Student: Which surface of the target does this minibinder cover?

Tutor: It covers a patch of strands and adjoining loops on mucoricin, from Rhizopus delemar, using its own third and fourth helices. Every structure and outcome we discuss comes from computation rather than measurement.

Student: The target sequence is: MYFEEGRLFFIKSQFNGRVLDVEDGSTEDDANIIVYTQKYEDCLNQLWRYENGYFINAKSAKVLDIRGGEMQPESQIIQYAQKMVEEAANQRWAIDEDGYIFCEARPDLVLDIQGAEDEDCVPVILYERREGEVSANQRWELVPFEG

The starting binder, 91 residues long, is: GMEELAELLRRAAASSDPAEAIALVREYVAQARAEGLAPIFAATFAEILESGDEEEVYRRLMTALAVFLIVTDGELAKAERERFGGKPRHQ

Co-folded model of the target and the binder:
Amino acid sequence: MYFEEGRLFFIKSQFNGRVLDVEDGSTEDDANIIVYTQKYEDCLNQLWRYENGYFINAKSAKVLDIRGGEMQPESQIIQYAQKMVEEAANQRWAIDEDGYIFCEARPDLVLDIQGAEDEDCVPVILYERREGEVSANQRWELVPFEG
Amino acid sequence: GMEELAELLRRAAASSDPAEAIALVREYVAQARAEGLAPIFAATFAEILESGDEEEVYRRLMTALAVFLIVTDGELAKAERERFGGKPRHQ
């Protein structure tokens, strides 16, 4: 998947079009990542840049992180201060052609809308990759922000 | 104003000298606070400036500059469109 360098984007769910959102617009470490209805104003907490494996939040400049470095199913996804690359295994991600966003250190684990619940404020967690139609809550699209 | 703040960000982002980049970001924070502009970014930079040693601070500043400059330039382009009722000037 290709996206323009220097652009901010929403990370939009293929399940229901909700986007990755830092809960309450927090700029603090350990703030939870949820899905929420896409905002068209005051949306910096829903905007991201991808660089060197990091997803960087446009409001806080913090990065997607697996809480506690616990690379296992059901671990909570948060934002946290960027770590040095050699210590950042729980902060480095890739997106594949099917739209799975996976942890580079554990490619079998992906960003997942917990329980596939179809509502705002549902936590985003780490979970085992699933295939087929049941995996829509684990697949995403990077949608450029037009300004 | 926001144009001068954006210029400080551009200079900091272009700097390959950690001490220079840090100094420019400190200037950004001081000016933003004095003018009541960009309070969230100013607070975030202030936190980063105290977050570790020079190498850690520099790396975190470069990450923040990469996103905050994009946001700031977008805000300036949006304000220009609203003021002139048309397309923004080429950037």

In helix 3, binder Glu47 forms a salt bridge with target Lys62 but also lies near the like-charged target Glu28. Does Glu47 to Leu make the predicted association less stable?

Tutor: Yes, far less stable, so the starting design remains the incumbent, our best so far. The mutant cannot be placed reliably on the target, which leaves its contacts unknown. Leucine has no charge, and losing the salt bridge probably costs more than relieving the repulsion gains.

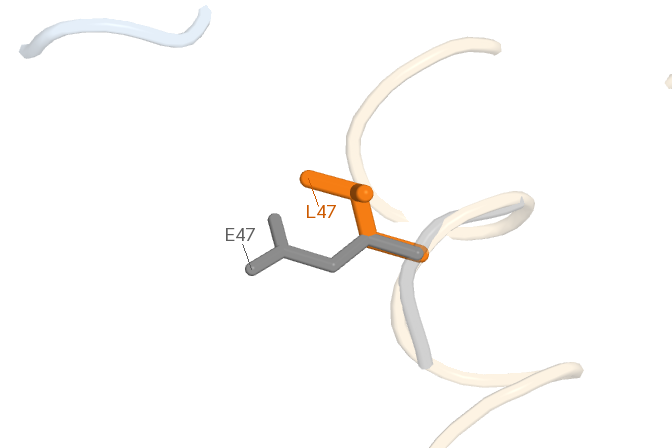
Binder Glu47 to Leu, with the old binder overlaid on the new pose, the old side chain gray and the new orange; target residues, blue elsewhere, are too distant to appear. Here and below, any dashes link polar atoms that lie close in one sampled model; a bond that most other predictions lack is treated as absent in the text.

Student: Binder Phe68, in helix 4, rests against target Lys59 and Ala61. Is predicted binding impaired by Phe68 to Val?

Tutor: Yes, it is impaired, and we keep the incumbent. Valine makes no consistent contact with the target, and neighbouring binder Val67 loses its hold on target Ala61. The short, branched side chain seems unable to span the gap that the ring fills.

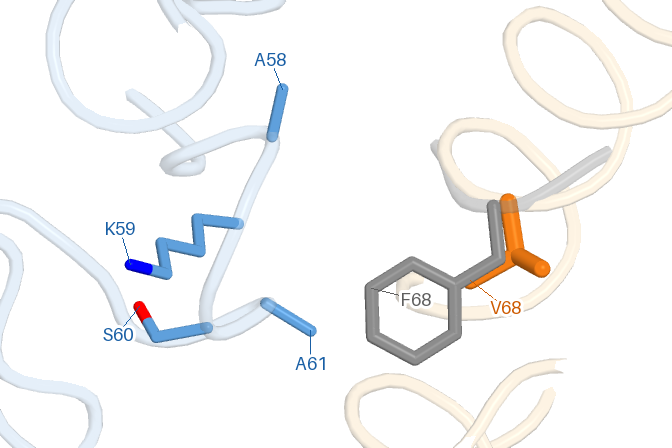
Binder Phe68 to Val, with target Ala58, Lys59, Ser60 and Ala61.

Student: Binder Phe45, in helix 3, has no persistent contact with the target. Would the Phe45 to Leu mutant be a stronger or a weaker candidate?

Tutor: Weaker, the prediction suggests, so phenylalanine stays. Leucine does not engage the target either, but contacts shift elsewhere: binder Ile40 leaves target Lys59, and the salt bridge from binder Glu47 to target Lys62 disappears. Perhaps the ring helps position helix 3 from within the binder.

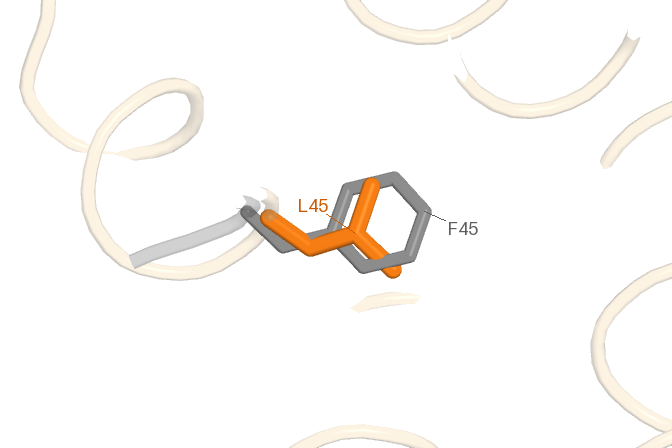
Binder Phe45 to Leu, with no target residue near enough to draw.

Student: Binder Ala66, in helix 4, just grazes target Arg49 and Glu51. Rank Ala66 to Ser against the incumbent: which is predicted to bind more strongly?

Tutor: The mutant appears stronger in the model and becomes the incumbent. Serine brushes the same residues and also target Ile56. A small hydroxyl may suit this charged stretch of strand, though such faint contacts do not fully explain the gain.

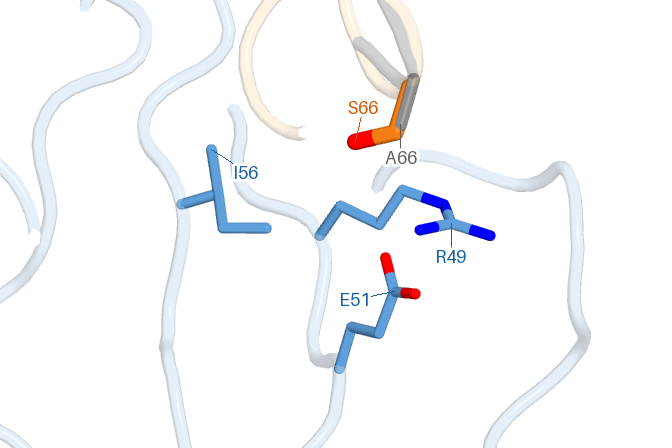
Binder Ala66 to Ser, with target Arg49, Glu51 and Ile56.

Student: Binder Arg60, in helix 4, hydrogen-bonds to the backbone of target Gln82. Would swapping the incumbent for the Arg60 to Asn mutant improve our hit?

Tutor: No, it is a large predicted setback, and arginine is retained. No trustworthy arrangement of the complex emerges. Asparagine can donate hydrogen bonds too, but it is probably too short to reach that target loop, and it lacks the positive charge.

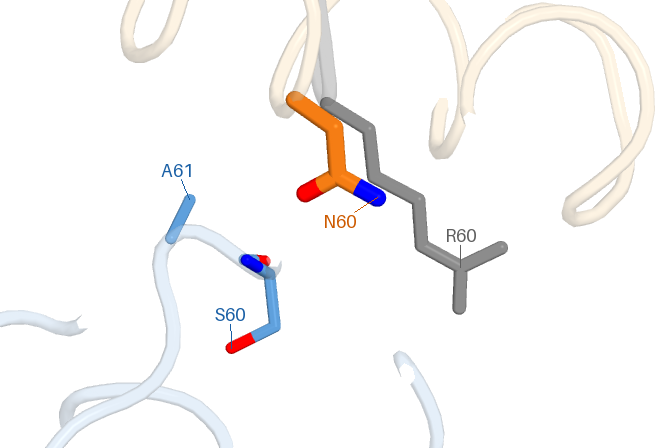
Binder Arg60 to Asn, with the old binder overlaid on the new pose and target Ser60 and Ala61 drawn.

Student: Binder Phe41, in helix 3, lies against target Leu44. Does Phe41 to Arg hurt binding in the model?

Tutor: No, it is predicted to help slightly, and we carry it forward. Arginine only skims target Leu44, so the contacts do not account for the result. A charged side chain may simply be comfortable here if the position is partly exposed to water.

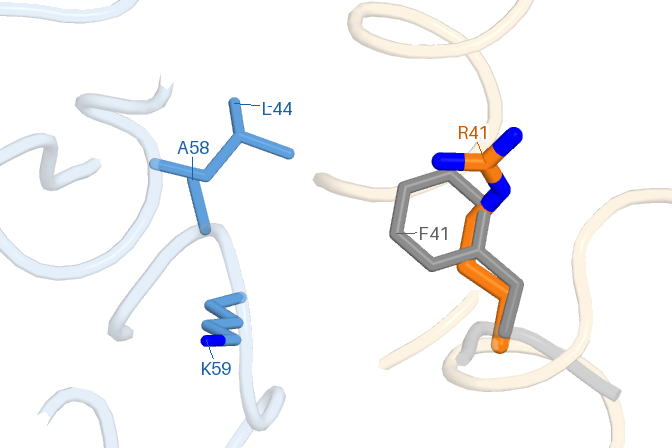
Binder Phe41 to Arg, with target Leu44, Ala58 and Lys59.

Student: Binder Ser66 lightly touches target Arg49, Glu51 and Ile56. Does Ser66 to Asn make the modelled association less stable?

Tutor: Yes, much less stable, so the incumbent keeps serine. The mutant's placement is too uncertain to read contacts from. The larger amide may be hard to accommodate in this version of the interface, but that is a guess.

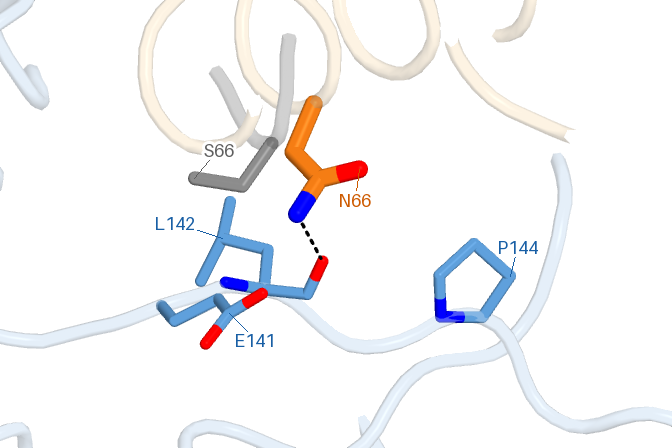
Binder Ser66 to Asn, with the old binder overlaid on the new pose and target Glu141, Leu142 and Pro144 drawn.

Student: Binder Arg59, in helix 4, leans on target Met84. Is binding expected to be impaired by Arg59 to Phe?

Tutor: Not at all; predicted binding is enhanced, and this mutant is the new incumbent. Phenylalanine keeps the contact with target Met84 and adds target Tyr54 and Gln82. A flat, nonpolar ring pairs well with methionine and tyrosine, so it probably fills this spot better than a flexible, charged chain.

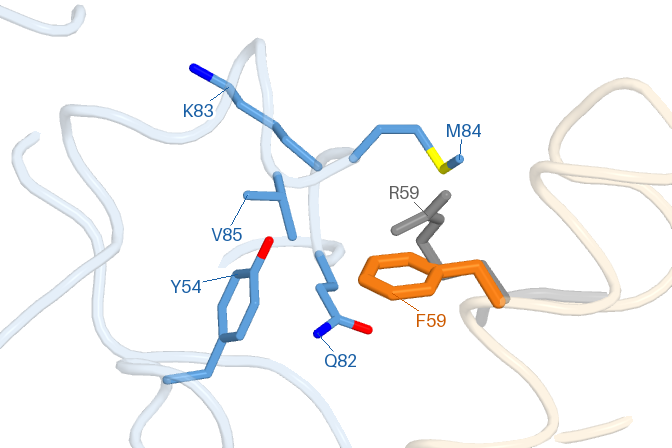
Binder Arg59 to Phe, with target Tyr54, Gln82, Lys83, Met84 and Val85.

Student: Binder Phe68 now sits against target Ala61. Would the Phe68 to Met mutant be a stronger or a weaker candidate for binding?

Tutor: Weaker, by the computed ranking, so the ring stays. Methionine makes only glancing contact with target Ala58 through Ala61, and binder Val67 again loses target Ala61. Contacts gained elsewhere apparently do not compensate. Since both valine and methionine fall short, the position seems to need the ring's bulk and shape as well as its hydrophobicity.

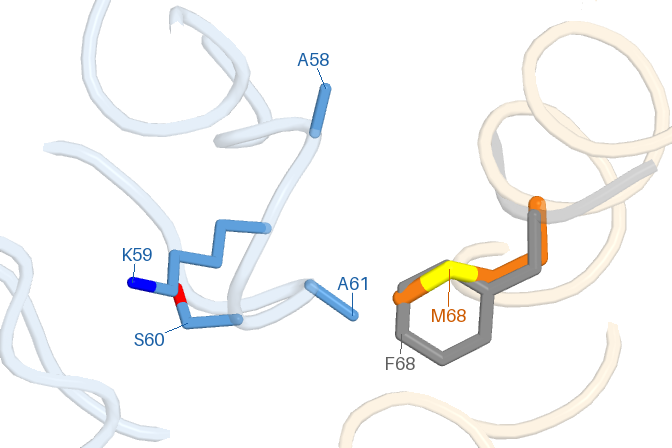
Binder Phe68 to Met, with target Ala58, Lys59, Ser60 and Ala61.

Student: In the present incumbent, binder Ser66 presses against target Arg49 and hydrogen-bonds to it. Rank Ser66 to Asn in this setting: which binds more strongly?

Tutor: Neither; they are predicted to be about equivalent, and serine is kept. Asparagine only brushes target Arg49 and Glu51, while binder Ile70 regains contact with that arginine. The same substitution is very costly without binder Phe59, so that ring may steady the complex enough to tolerate it. A substitution's effect can depend on the rest of the binder.

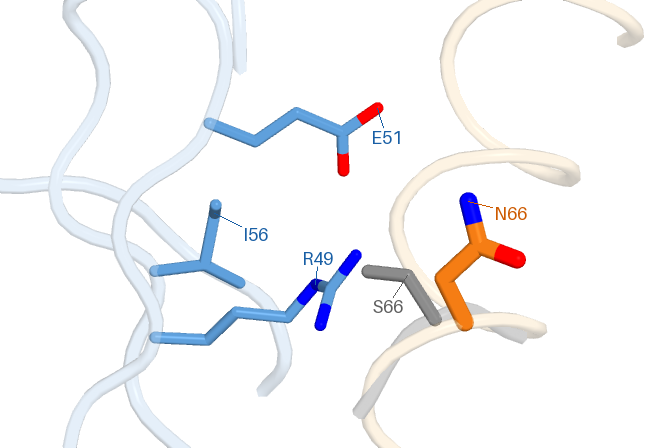
Binder Ser66 to Asn, with target Arg49, Glu51 and Ile56.

Student: Binder Glu56, in helix 4, contacts target Met84. Would trading the incumbent for the Glu56 to Tyr mutant improve our hit?

Tutor: Yes, a slight predicted improvement, making it the incumbent. Tyrosine stays against target Met84 and hydrogen-bonds to the backbone of target Gln82. Binder Arg60 gives up its own bond to that backbone and lies along target Ala81 and Gln82, while binder Phe59 exchanges target Tyr54 for Lys83. The gain may be small because some contacts are merely traded.

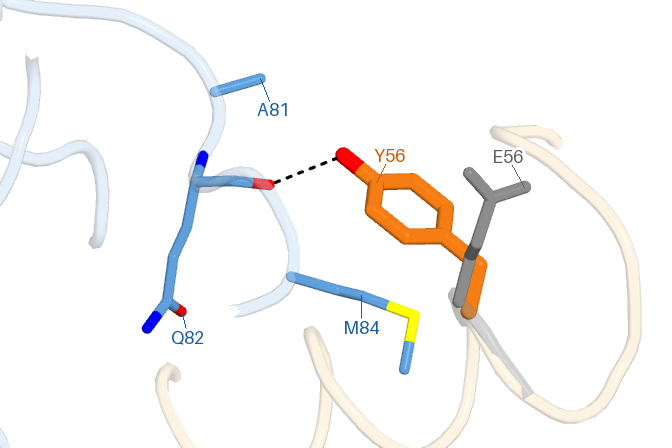
Binder Glu56 to Tyr, with target Ala81, Gln82 and Met84.

Student: Binder Ile40, in helix 3, rests on target Lys59. Does Ile40 to Thr hurt binding?

Tutor: No, computed binding is essentially unchanged, and the incumbent stands. Threonine makes only faint contact with target Thr27 and Lys59, which suggests that close hydrophobic packing here contributes little.

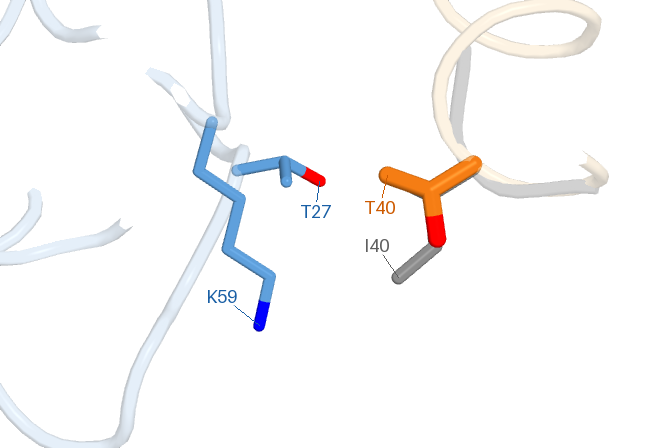
Binder Ile40 to Thr, with target Thr27 and Lys59.

Student: Binder Glu55, in helix 4, also touches target Met84. Does Glu55 to Leu make the association less stable?

Tutor: No, predicted stability is about the same, so glutamate remains. Leucine meets target Met84 as well. The carbon portion of either side chain seems sufficient, with the charge mattering little.

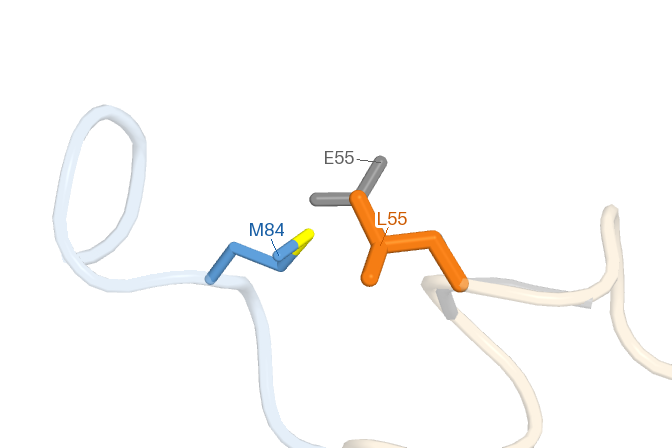
Binder Glu55 to Leu, with target Met84.

Student: Binder Thr44, in helix 3, skims target Lys59, Ser60 and Ala61. Is binding impaired by Thr44 to Ile?

Tutor: No, it is preserved in the model, and the incumbent is unchanged. Isoleucine settles against target Thr27 and Ser60, and binder Lys78 gains a salt bridge with target Glu41, but binder Val67 loses target Ala58. These shifts may offset one another; closer contact does not guarantee a better design.

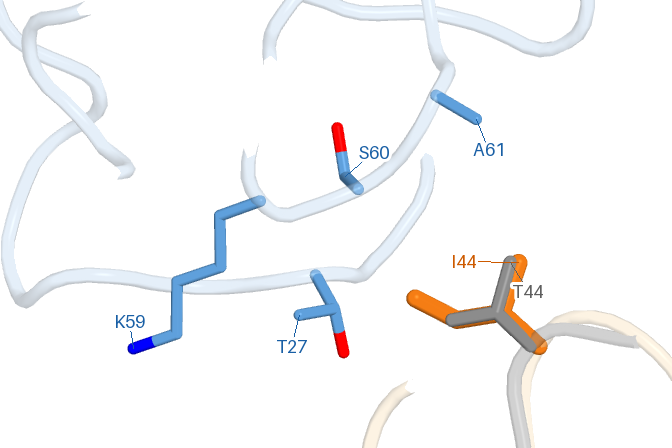
Binder Thr44 to Ile, with target Thr27, Lys59, Ser60 and Ala61.

Student: Which design ranks highest overall?

Tutor: The one combining Phe41 to Arg, Glu56 to Tyr, Arg59 to Phe and Ala66 to Ser. It ranks far above the start, and its interface is predicted with confidence.

Its sequence is: GMEELAELLRRAAASSDPAEAIALVREYVAQARAEGLAPIRAATFAEILESGDEEYVYFRLMTALSVFLIVTDGELAKAERERFGGKPRHQ

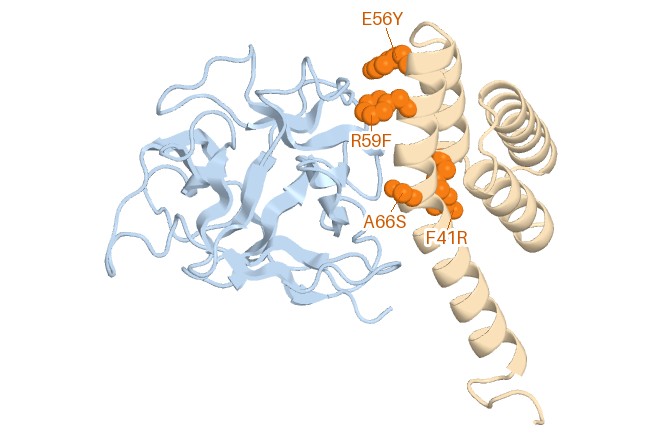
The whole final complex, with the target pale blue, the binder pale orange and the side chains that differ from the start as orange spheres.

Student: So what does mucoricin want from a binder?

Tutor: The predictions favor an interface carried mainly by helix 4. Aromatic side chains at binder positions 59 and, more modestly, 56 suit the target loop from Gln82 to Met84, with a long arginine beside them at 60. Further along, a small serine is favored at 66, and phenylalanine at 68 against target Ala61. Binder Thr63, Val67, Ile70 and Val71 cover a surface that includes target Leu8, Leu44 and Ile56, although no mutant tests them.

On helix 3, the predictions favor binder Glu47 paired with target Lys62, phenylalanine at 45 and, slightly, arginine at 41. Binder positions 40, 44 and 55 tolerate the alternatives tried. What they advise against is replacing Glu47 with a nonpolar side chain, shortening Arg60, or giving up the rings at 45 and 68. Asparagine at 66 is also a risk, with no predicted benefit in either setting.